The starting design is an 84-residue helical minibinder that lays its second and third helices against a lipocalin/cytosolic fatty-acid binding domain-containing protein from Neoheterodontei, covering a helical stretch and the loops beside it. Every structure and binding effect here is inferred by computation, not observed in an experiment.

Target sequence: MKDLVGKWKLDWDRNDNFEEYLKAVGLNILFRKAGKAVVPTEVIEQVDDDTWSLYVTASVRHSHLKFRFGEEVHETTMDGRKCVSTFSVNDDGVLVQYQRSLNPSVPDTVITRKRSSSNLFIQEYEAVGTKVKSTRKFIRLES

Starting binder: MSNEDRLESLLDFLRRMLEKVKDDERERDIIENAIFLLKLVRETGDEELIKEAIEFVKEYIRGKINDEEVLREFDKFIEENEDQ

Predicted starting complex, target first:
């Protein structure tokens, strides 16, 4: 988990299947077309021994989650979905976010965050029950 | 009136309506989602996408908002700014 601490920017050229993920969670074609232009930055920090912070910024929206493992956090996703998320770390040190949709007609999402190298972390998105997965790659920024 | 001007007009209107419904989570979410889509398409600079988003938001607001004062204000805005 501490190896994810830092400032990370989406690598535009190394996204995989994200538009299909957005379709699976119910975003219309206008959101999907416009969303391809968004290049978010994620900042992950440890606030104290038990509390973590995830700050996500894009030009049109930002979000800030403070979370403790196993505790529910209410959020609005960058694409506008109302969700309740629970964070955990698995045996491989992967940060797992179970993002439960408050809209019952929209699938839940599992997001995993794993550092692949000193300057690269990988997000995987899965729309639960649909087999639709997406991979997004983030590059470490200096700070 | 250009599509960018139409978009800015609609954004200004929606921001004003947001203040009127700020204590109603459902109505607030609907208006915030509309504002977000318009901001997102504005960033693309794609005139056709902006045009499509404007028309979508008009139907979305009418189909989702239950607050009758907001709907009356919306119809008045459309009559004054889109139909003239």
């Amino acid at each position: 988990m501490k190896d994810l601490v830092g400032k990370w920017k989406l690598d535009w050229d190394r996204n995989d299947n994200f538009e299909e993920y957005l379709k699976a969670v119910g975003l219309n074609i206008l959101f999907r077309k416009a969303g391809k232009a968004v290049v978010p930055t994620e900042v992950i920090e440890q606030v104290d021994d038990d509390t973590w912070s995830l700050y996500v910024t894009a030009s049109v929206r930002h979000s800030h989650l403070k979370f403790r493992f196993g505790e529910e956090v209410h959020e609005t996703t960058m694409d506008g979905r109302k969700c309740v998320s629970t964070f955990s770390v698995n045996d491989d040190g992967v940060l797992v976010q179970y993002q439960r949709s408050l809209n019952p007609s929209v699938p839940d999402t599992v997001i995993t965050r794993k550092r692949s190298s000193s300057n690269l972390f990988i997000q995987e998105y899965e729309a639960v029950g649909t087999k639709v997965k997406s991979t997004r790659k983030f590059i470490r920024l200096e700070s | 009136m250009s599509n960018e001007d139409r978009l800015e007009s609609l954004l200004d209107f929606l921001r004003r309506m947001l203040e009127k419904v700020k204590d109603d989570e459902r109505e607030r979410d609907i208006i915030e989602n509309a504002i977000f889509l318009l901001k997102l398409v504005r960033e693309t600079g794609d005139e056709e996408l902006i045009k499509e988003a404007i028309e979508f938001v008009k139907e979305y607001i009418r189909g989702k908002i239950n607050d009758e004062e907001v709907l009356r204000e919306f119809d008045k805005f459309i009559e004054e700014n889109e139909d003239q």

On the binder's helix 2, F36 sits among target F31, V60, R61 and D79, L37 lies against target L30 and F31, and L40 and T44 meet target A34. Binder D29 forms a salt bridge with target K82, and binder E43 hydrogen-bonds to target S59. From helix 3, L49 reaches target K33 and A34, while E52 and F56 rest on target L30. Each step mutates the parent, meaning the best binder so far.

Step 1 is F36H+L37F+L40M, which is predicted to make a poorer binder than the parent. These helix 2 positions face target L30, F31, A34 and the neighbouring loops, and the variant cannot be placed there reliably. A more polar ring at 36 or extra bulk at 37 could be responsible, but the three mutations cannot be separated.

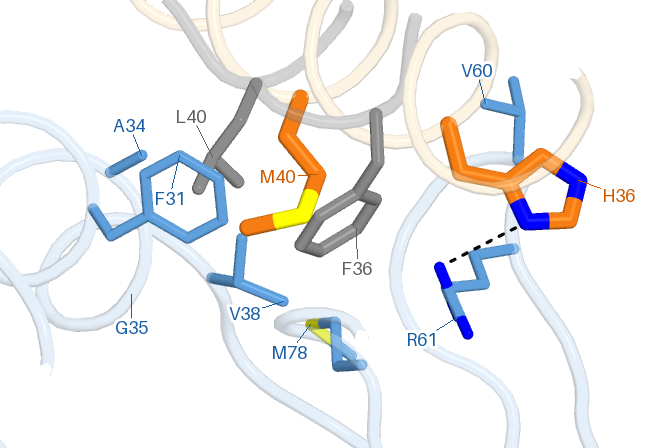
L40M and F36H near target F31, A34, V60 and R61, with old side chains in gray, new ones in orange and target residues in blue. The close-ups each come from a single predicted structure, whose polar contacts are dashed; the text counts only contacts that most of the models share.

Step 2, L49H, is computed to lower affinity. The leucine on helix 3 lies against target K33 and A34, whereas the histidine variant has no well-defined docking. A polar imidazole is probably a poor partner for an alanine methyl and the aliphatic stem of a lysine.

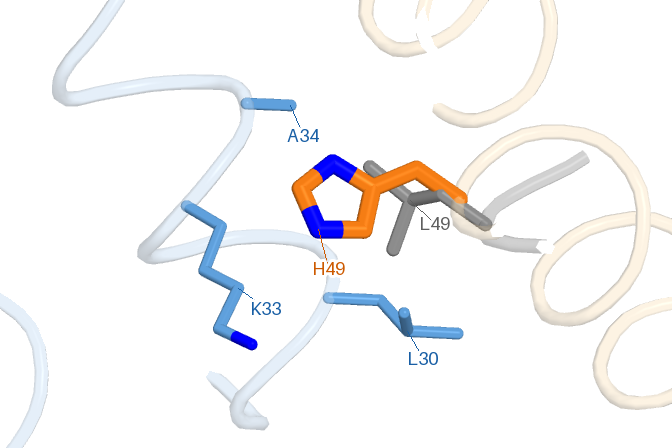
L49H beside target L30, K33 and A34.

Step 3 builds F56L from the parent, and the variant is the weaker binder in the prediction. Binder F56 covers target L30, and with leucine there the binding mode becomes uncertain. Both side chains are hydrophobic, so the ring's reach or flat face may be what matters.

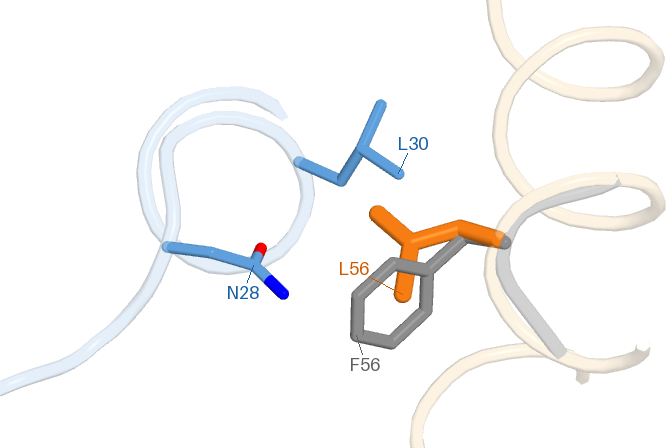
F56L, superimposed on the parent's pose, with target N28 and L30.

In step 4 the binder undergoes L40G, and its complex is expected to form far more readily. Where leucine pressed on target A34, glycine only grazes target A34, A37 and V38. The gains lie further along helix 2: binder E25 and E32 form salt bridges with target K82 and R61 respectively, and binder N33 meets target F31. Binder E43 loses its hydrogen bond to target S59, and binder T44 and L49 leave target A34. Glycine usually costs helix stability, so my reading is that the leucine was propping the surfaces apart and its removal lets the helix settle. L40G becomes the parent.

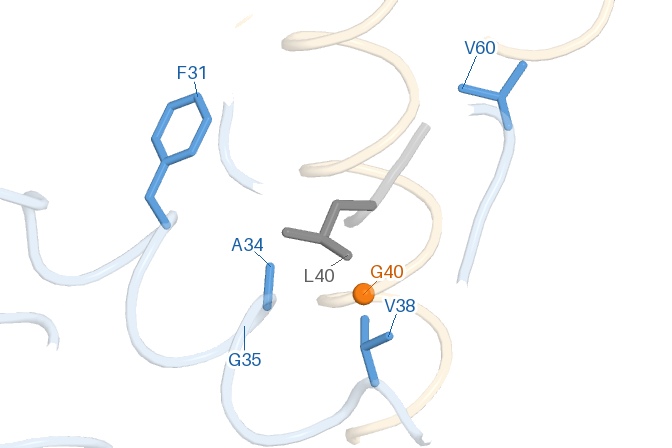
L40G opposite target F31, A34, G35 and V38.

Step 5 tries F56L on this new parent, and it makes a far poorer binder in the model. The phenylalanine now spans target L30 and F31, and the leucine variant again finds no convincing fit. The ring's wider role may explain the greater cost this time.

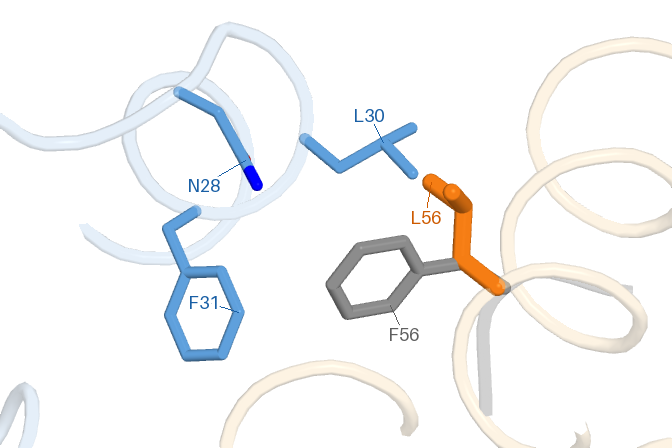
F56L, overlaid on the parent's pose, with target N28, L30 and F31.

Step 6, L37M, is predicted to leave affinity about where it is. Methionine takes over the leucine's contacts with target L30 and F31, and binder A53 also comes against target L30. A flexible hydrophobe of similar size apparently does the same job, and the parent keeps L37.

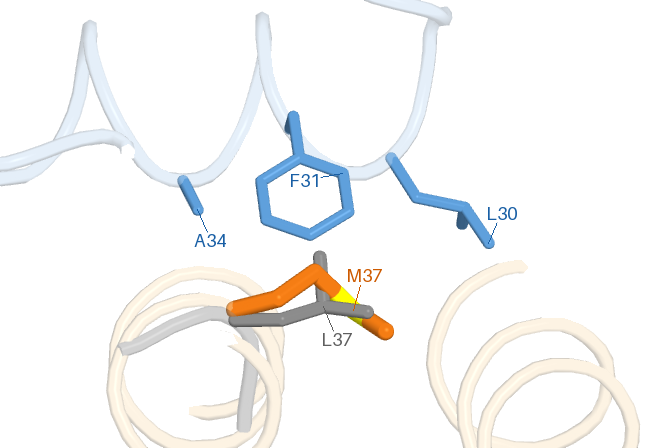
L37M with target L30, F31 and A34.

Step 7 gives the E52F variant, modelled as much the weaker binder. The glutamate on helix 3 only brushes target L30, yet replacing it leaves the complex poorly defined. So light a contact does not explain so large a loss.

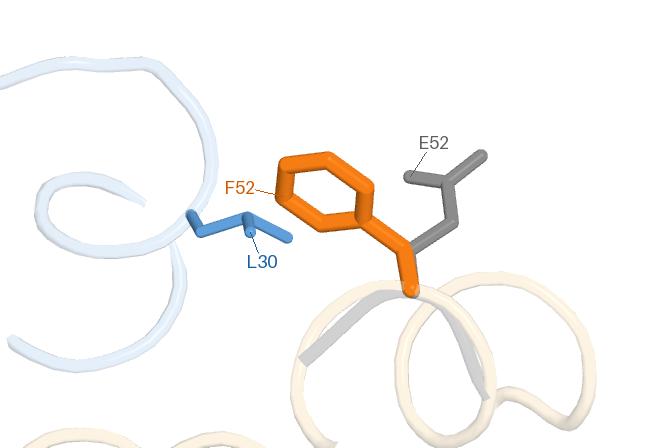
E52F, placed on the parent's pose, next to target L30.

With F36R in step 8, the complex is expected to form far less readily. In the parent, this ring nestles among target F31, A34, G35, V38, M78 and D79; with arginine, no dependable arrangement emerges. That mostly nonpolar hollow probably cannot compensate for burying a charge, even with target D79 nearby.

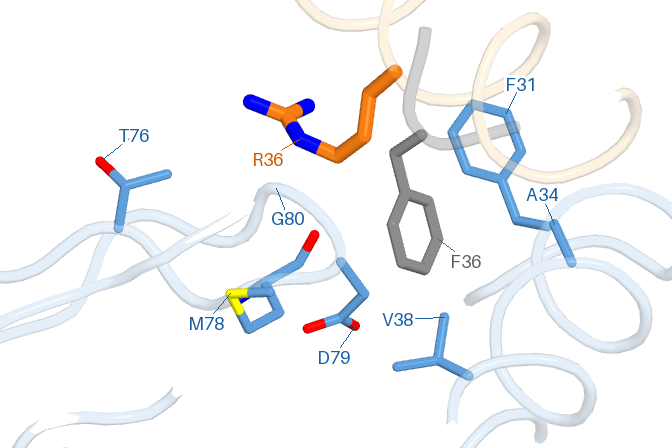
F36R among target F31, A34, V38, M78 and D79.

Step 9, N33L, makes a better predicted binder than the parent. The asparagine on helix 2 touches target F31 and hydrogen-bonds to target R61. Leucine gives up that bond but lies against target F31, R61, D79 and G80, which suggests that filling this space is worth more. Around it, binder D29 gains a salt bridge to target R61, binder V41 meets target L30, and binder E43 meets target A37. The salt bridges from binder E25 and E32 go, as does the contact of binder F36 with target F31. N33L is carried forward with L40G.

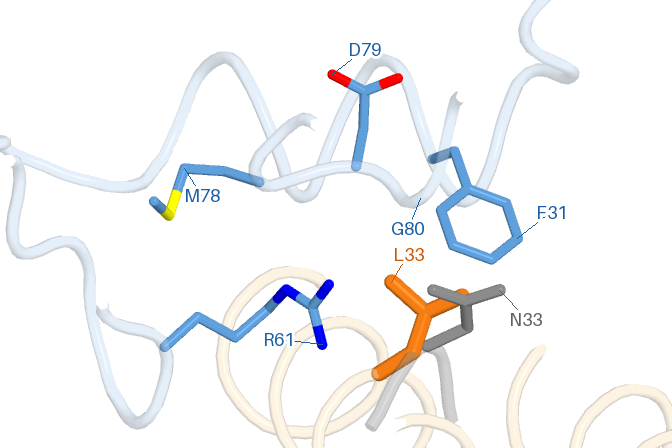
N33L with target F31, R61, D79 and G80.

Step 10, F36E+K39L+E43R, is computed to be affinity-lowering. Binder F36 lay against target A34, V38, R61 and M78, whereas the glutamate turns to target A58, S59 and R61 and hydrogen-bonds to the backbone of target S59, V60 and R61. Binder L39 skims that loop, and binder R43 keeps the contact with target A37. Binder E32 gains target R61, but binder L33, V41 and L49 lose target G80, L30 and I29 respectively. The new hydrogen bonds seem not to repay the lost nonpolar burial, though no single mutation can be blamed.

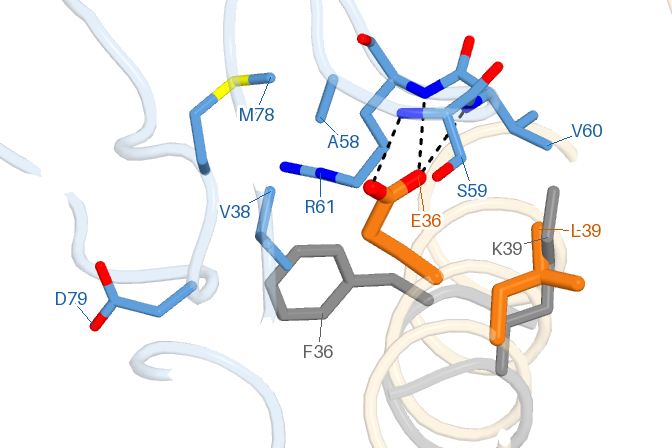
F36E and K39L with target V38, A58, S59, V60 and R61.

Step 11 builds D29E+F36D+L37K, by far the weaker binder in the prediction. It alters the residue bridged to target R61, swaps the ring beside target V38 and M78 for a short acid, and puts a charge opposite target L30 and F31. The variant has no settled position on the target, plausibly because hydrophobic anchors have become charged.

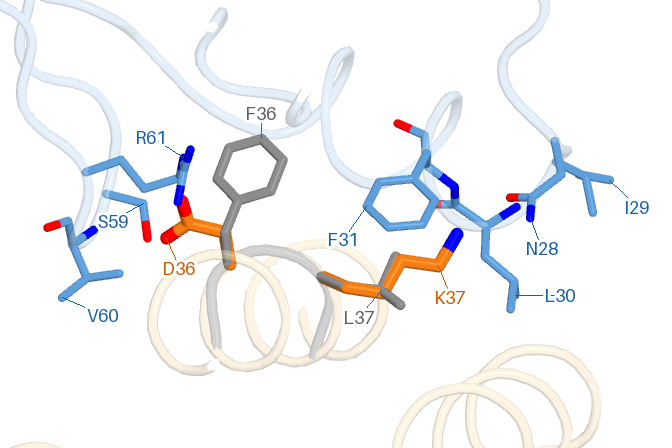
F36D and L37K, superimposed on the parent's pose, with target L30, F31, S59, V60 and R61.

If the binder takes F56D, as in step 12, its complex is predicted to form much less readily. The ring over target L30 and F31 gives way to a small carboxylate, and the docking becomes unreliable. Those side chains offer aspartate nothing in exchange for its water, which likely adds to the cost of losing the ring.

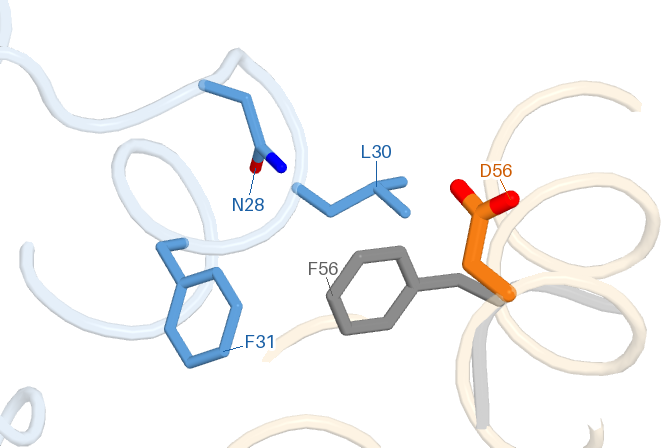
F56D, overlaid on the parent's pose, near target N28, L30 and F31.

Step 13, F56G, makes a far poorer binder by computation. No side chain remains to cover target L30 and F31, and no clear binding mode survives. Removing the ring is thus damaging even without adding a charge, though glycine may also loosen helix 3.

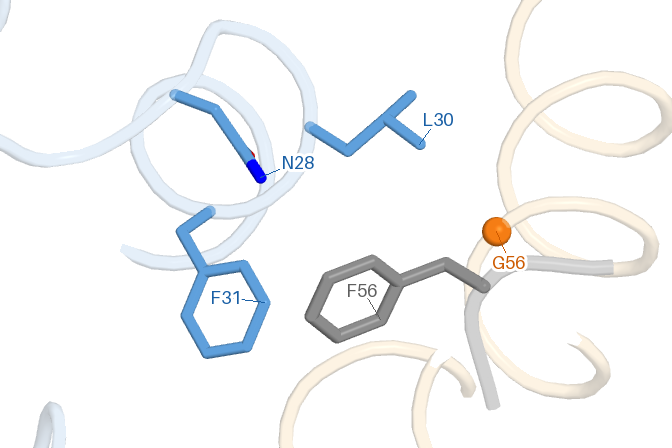
F56G facing target N28, L30 and F31.

Step 14, F56V, is predicted to reduce affinity. Valine holds on to target L30 but loses target F31, and a new contact from binder L49 to target L30 does not make up the difference. A short branched side chain appears able to do only part of the ring's work. Size alone is probably not the rule, since the larger leucine failed to dock clearly in earlier parents.

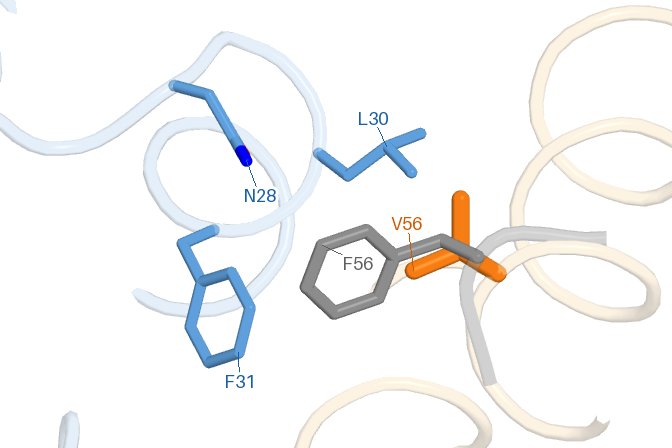
F56V alongside target N28, L30 and F31.

Step 15 gives the L37A variant, expected to be much the weaker binder. The leucine lies across target L30 and F31, and with only a methyl there the binder's placement is in doubt. Given that methionine was tolerated, this position seems to need a nonpolar side chain long enough to reach the pair.

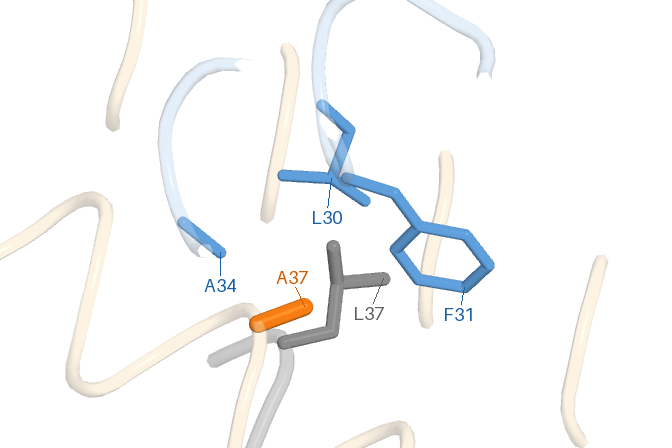
L37A opposite target L30, F31 and A34.

In step 16 the binder undergoes E4A+F36Y+F56W, and the complex is predicted to form more readily. Position 4, on helix 1, has no persistent contact with the target before or after. Tyrosine at 36 keeps target V38, R61 and M78, leaves target A34, and adds target F31 and D79. Tryptophan at 56 covers target L30 and F31 as phenylalanine did. A hydroxyl may suit the polar rim of the hollow, and an indole may bury more surface, but neither is tested alone. All three mutations pass into the parent.

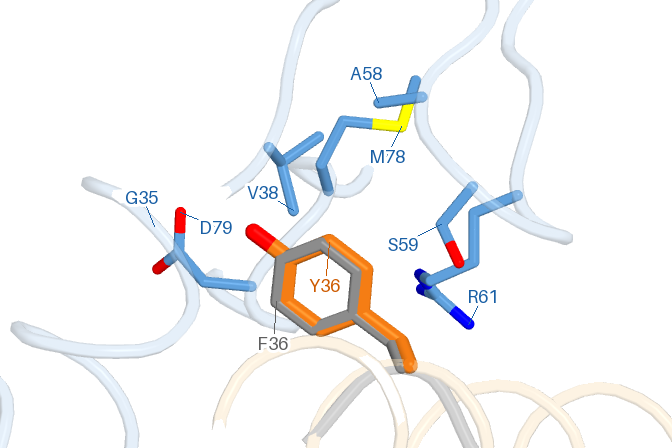
F36Y among target V38, S59, R61, M78 and D79.

Step 17, I35P+Y36R+E43K, makes a far poorer binder in the model. In the parent, binder I35 touches target V60, binder Y36 fills the hollow, and binder E43 rests on target A37; the variant cannot be docked with any certainty. Proline probably distorts helix 2, and arginine at 36 was already costly on its own, but their shares here are unknown.

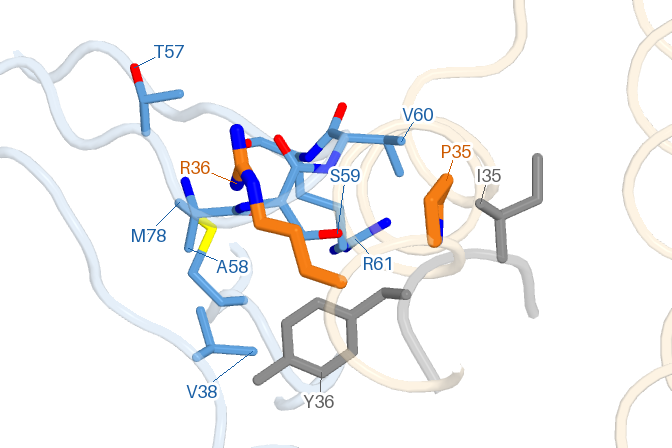
Y36R and I35P, placed on the parent's pose, with target V38, S59, V60, R61 and M78.

Step 18, K39Y, is computed to roughly preserve affinity. The lysine on helix 2 only skirts target S59 and V60, and tyrosine just brushes target S59, while binder V41 slips off target L30. Position 39 seems too peripheral for a ring to add much, and the parent keeps its lysine.

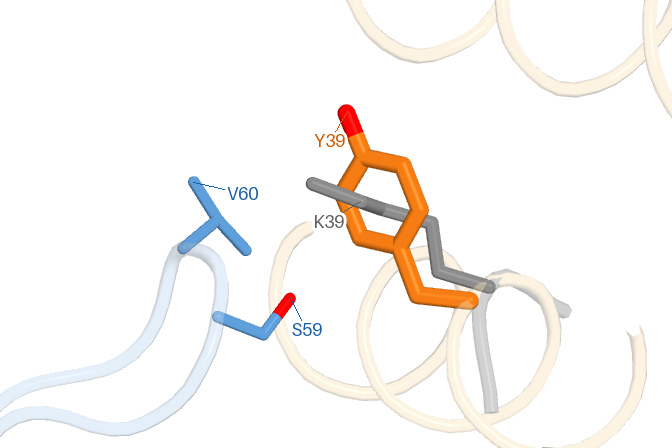
K39Y beside target S59 and V60.

Step 19 builds L33H, predicted to be much the weaker binder. Histidine retains target F31 but loses the leucine's contacts with target R61, D79 and G80. Binder D29 gains a salt bridge to target K82, while binder V41 leaves target L30. Both histidine and asparagine do worse than leucine here, which points to a preference for an aliphatic side chain, and L33 stays.

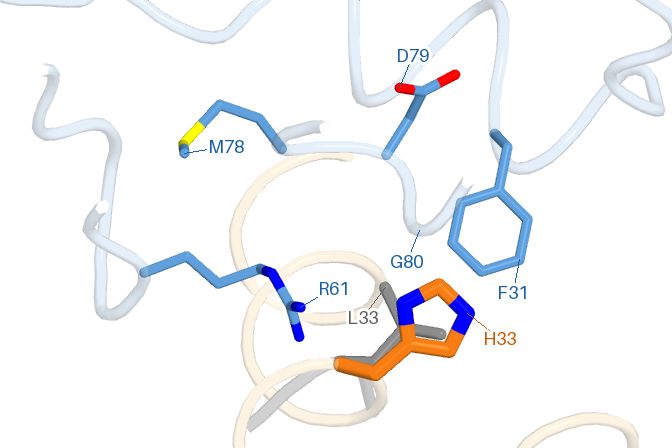
L33H with target F31, R61, D79 and G80.

The best design overall is the one from step 16, carrying E4A+N33L+F36Y+L40G+F56W. It is predicted to bind far better than the starting design, and its interface is modelled with confidence.

Final binder: MSNADRLESLLDFLRRMLEKVKDDERERDIIELAIYLLKGVRETGDEELIKEAIEWVKEYIRGKINDEEVLREFDKFIEENEDQ

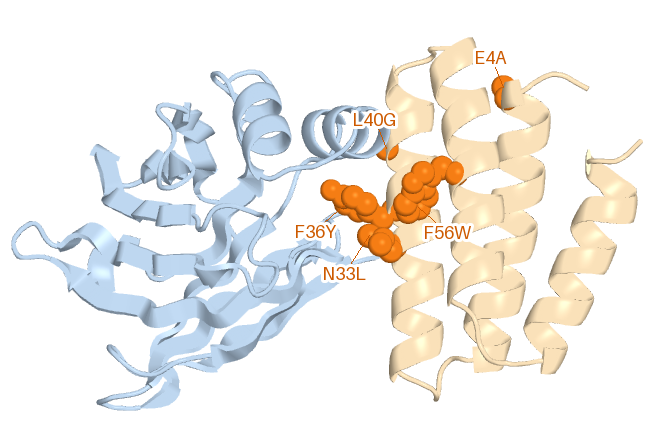
The whole final complex, with the target in pale blue, the binder in pale orange and the side chains that differ from the start as orange spheres.

What the predictions favor against this target is nonpolar cover for its L30 and F31, together with a close fit of helix 2 against the adjoining loops. On the binder, that means an aromatic ring at 56, phenylalanine or tryptophan, and leucine or methionine at 37. It also means leucine at 33, reaching from target F31 to target R61, D79 and G80, and phenylalanine or tyrosine at 36, against target V38 and M78. Glycine is strongly favored over leucine at 40, apparently to leave room for the target's helix around A34. At the edge, the best design has a salt bridge from binder D29 to target R61, and position 39 accepts either lysine or tyrosine.

The predictions argue against charge at 36 or 56, smaller side chains at 37 or 56, and polar ones at 33. They also disfavor histidine at 49 and phenylalanine at 52, and, less cleanly because other mutations came with them, lysine at 37 and proline within helix 2. In these models, extra hydrogen bonds or salt bridges do not rescue a design that gives up one of its hydrophobic anchors.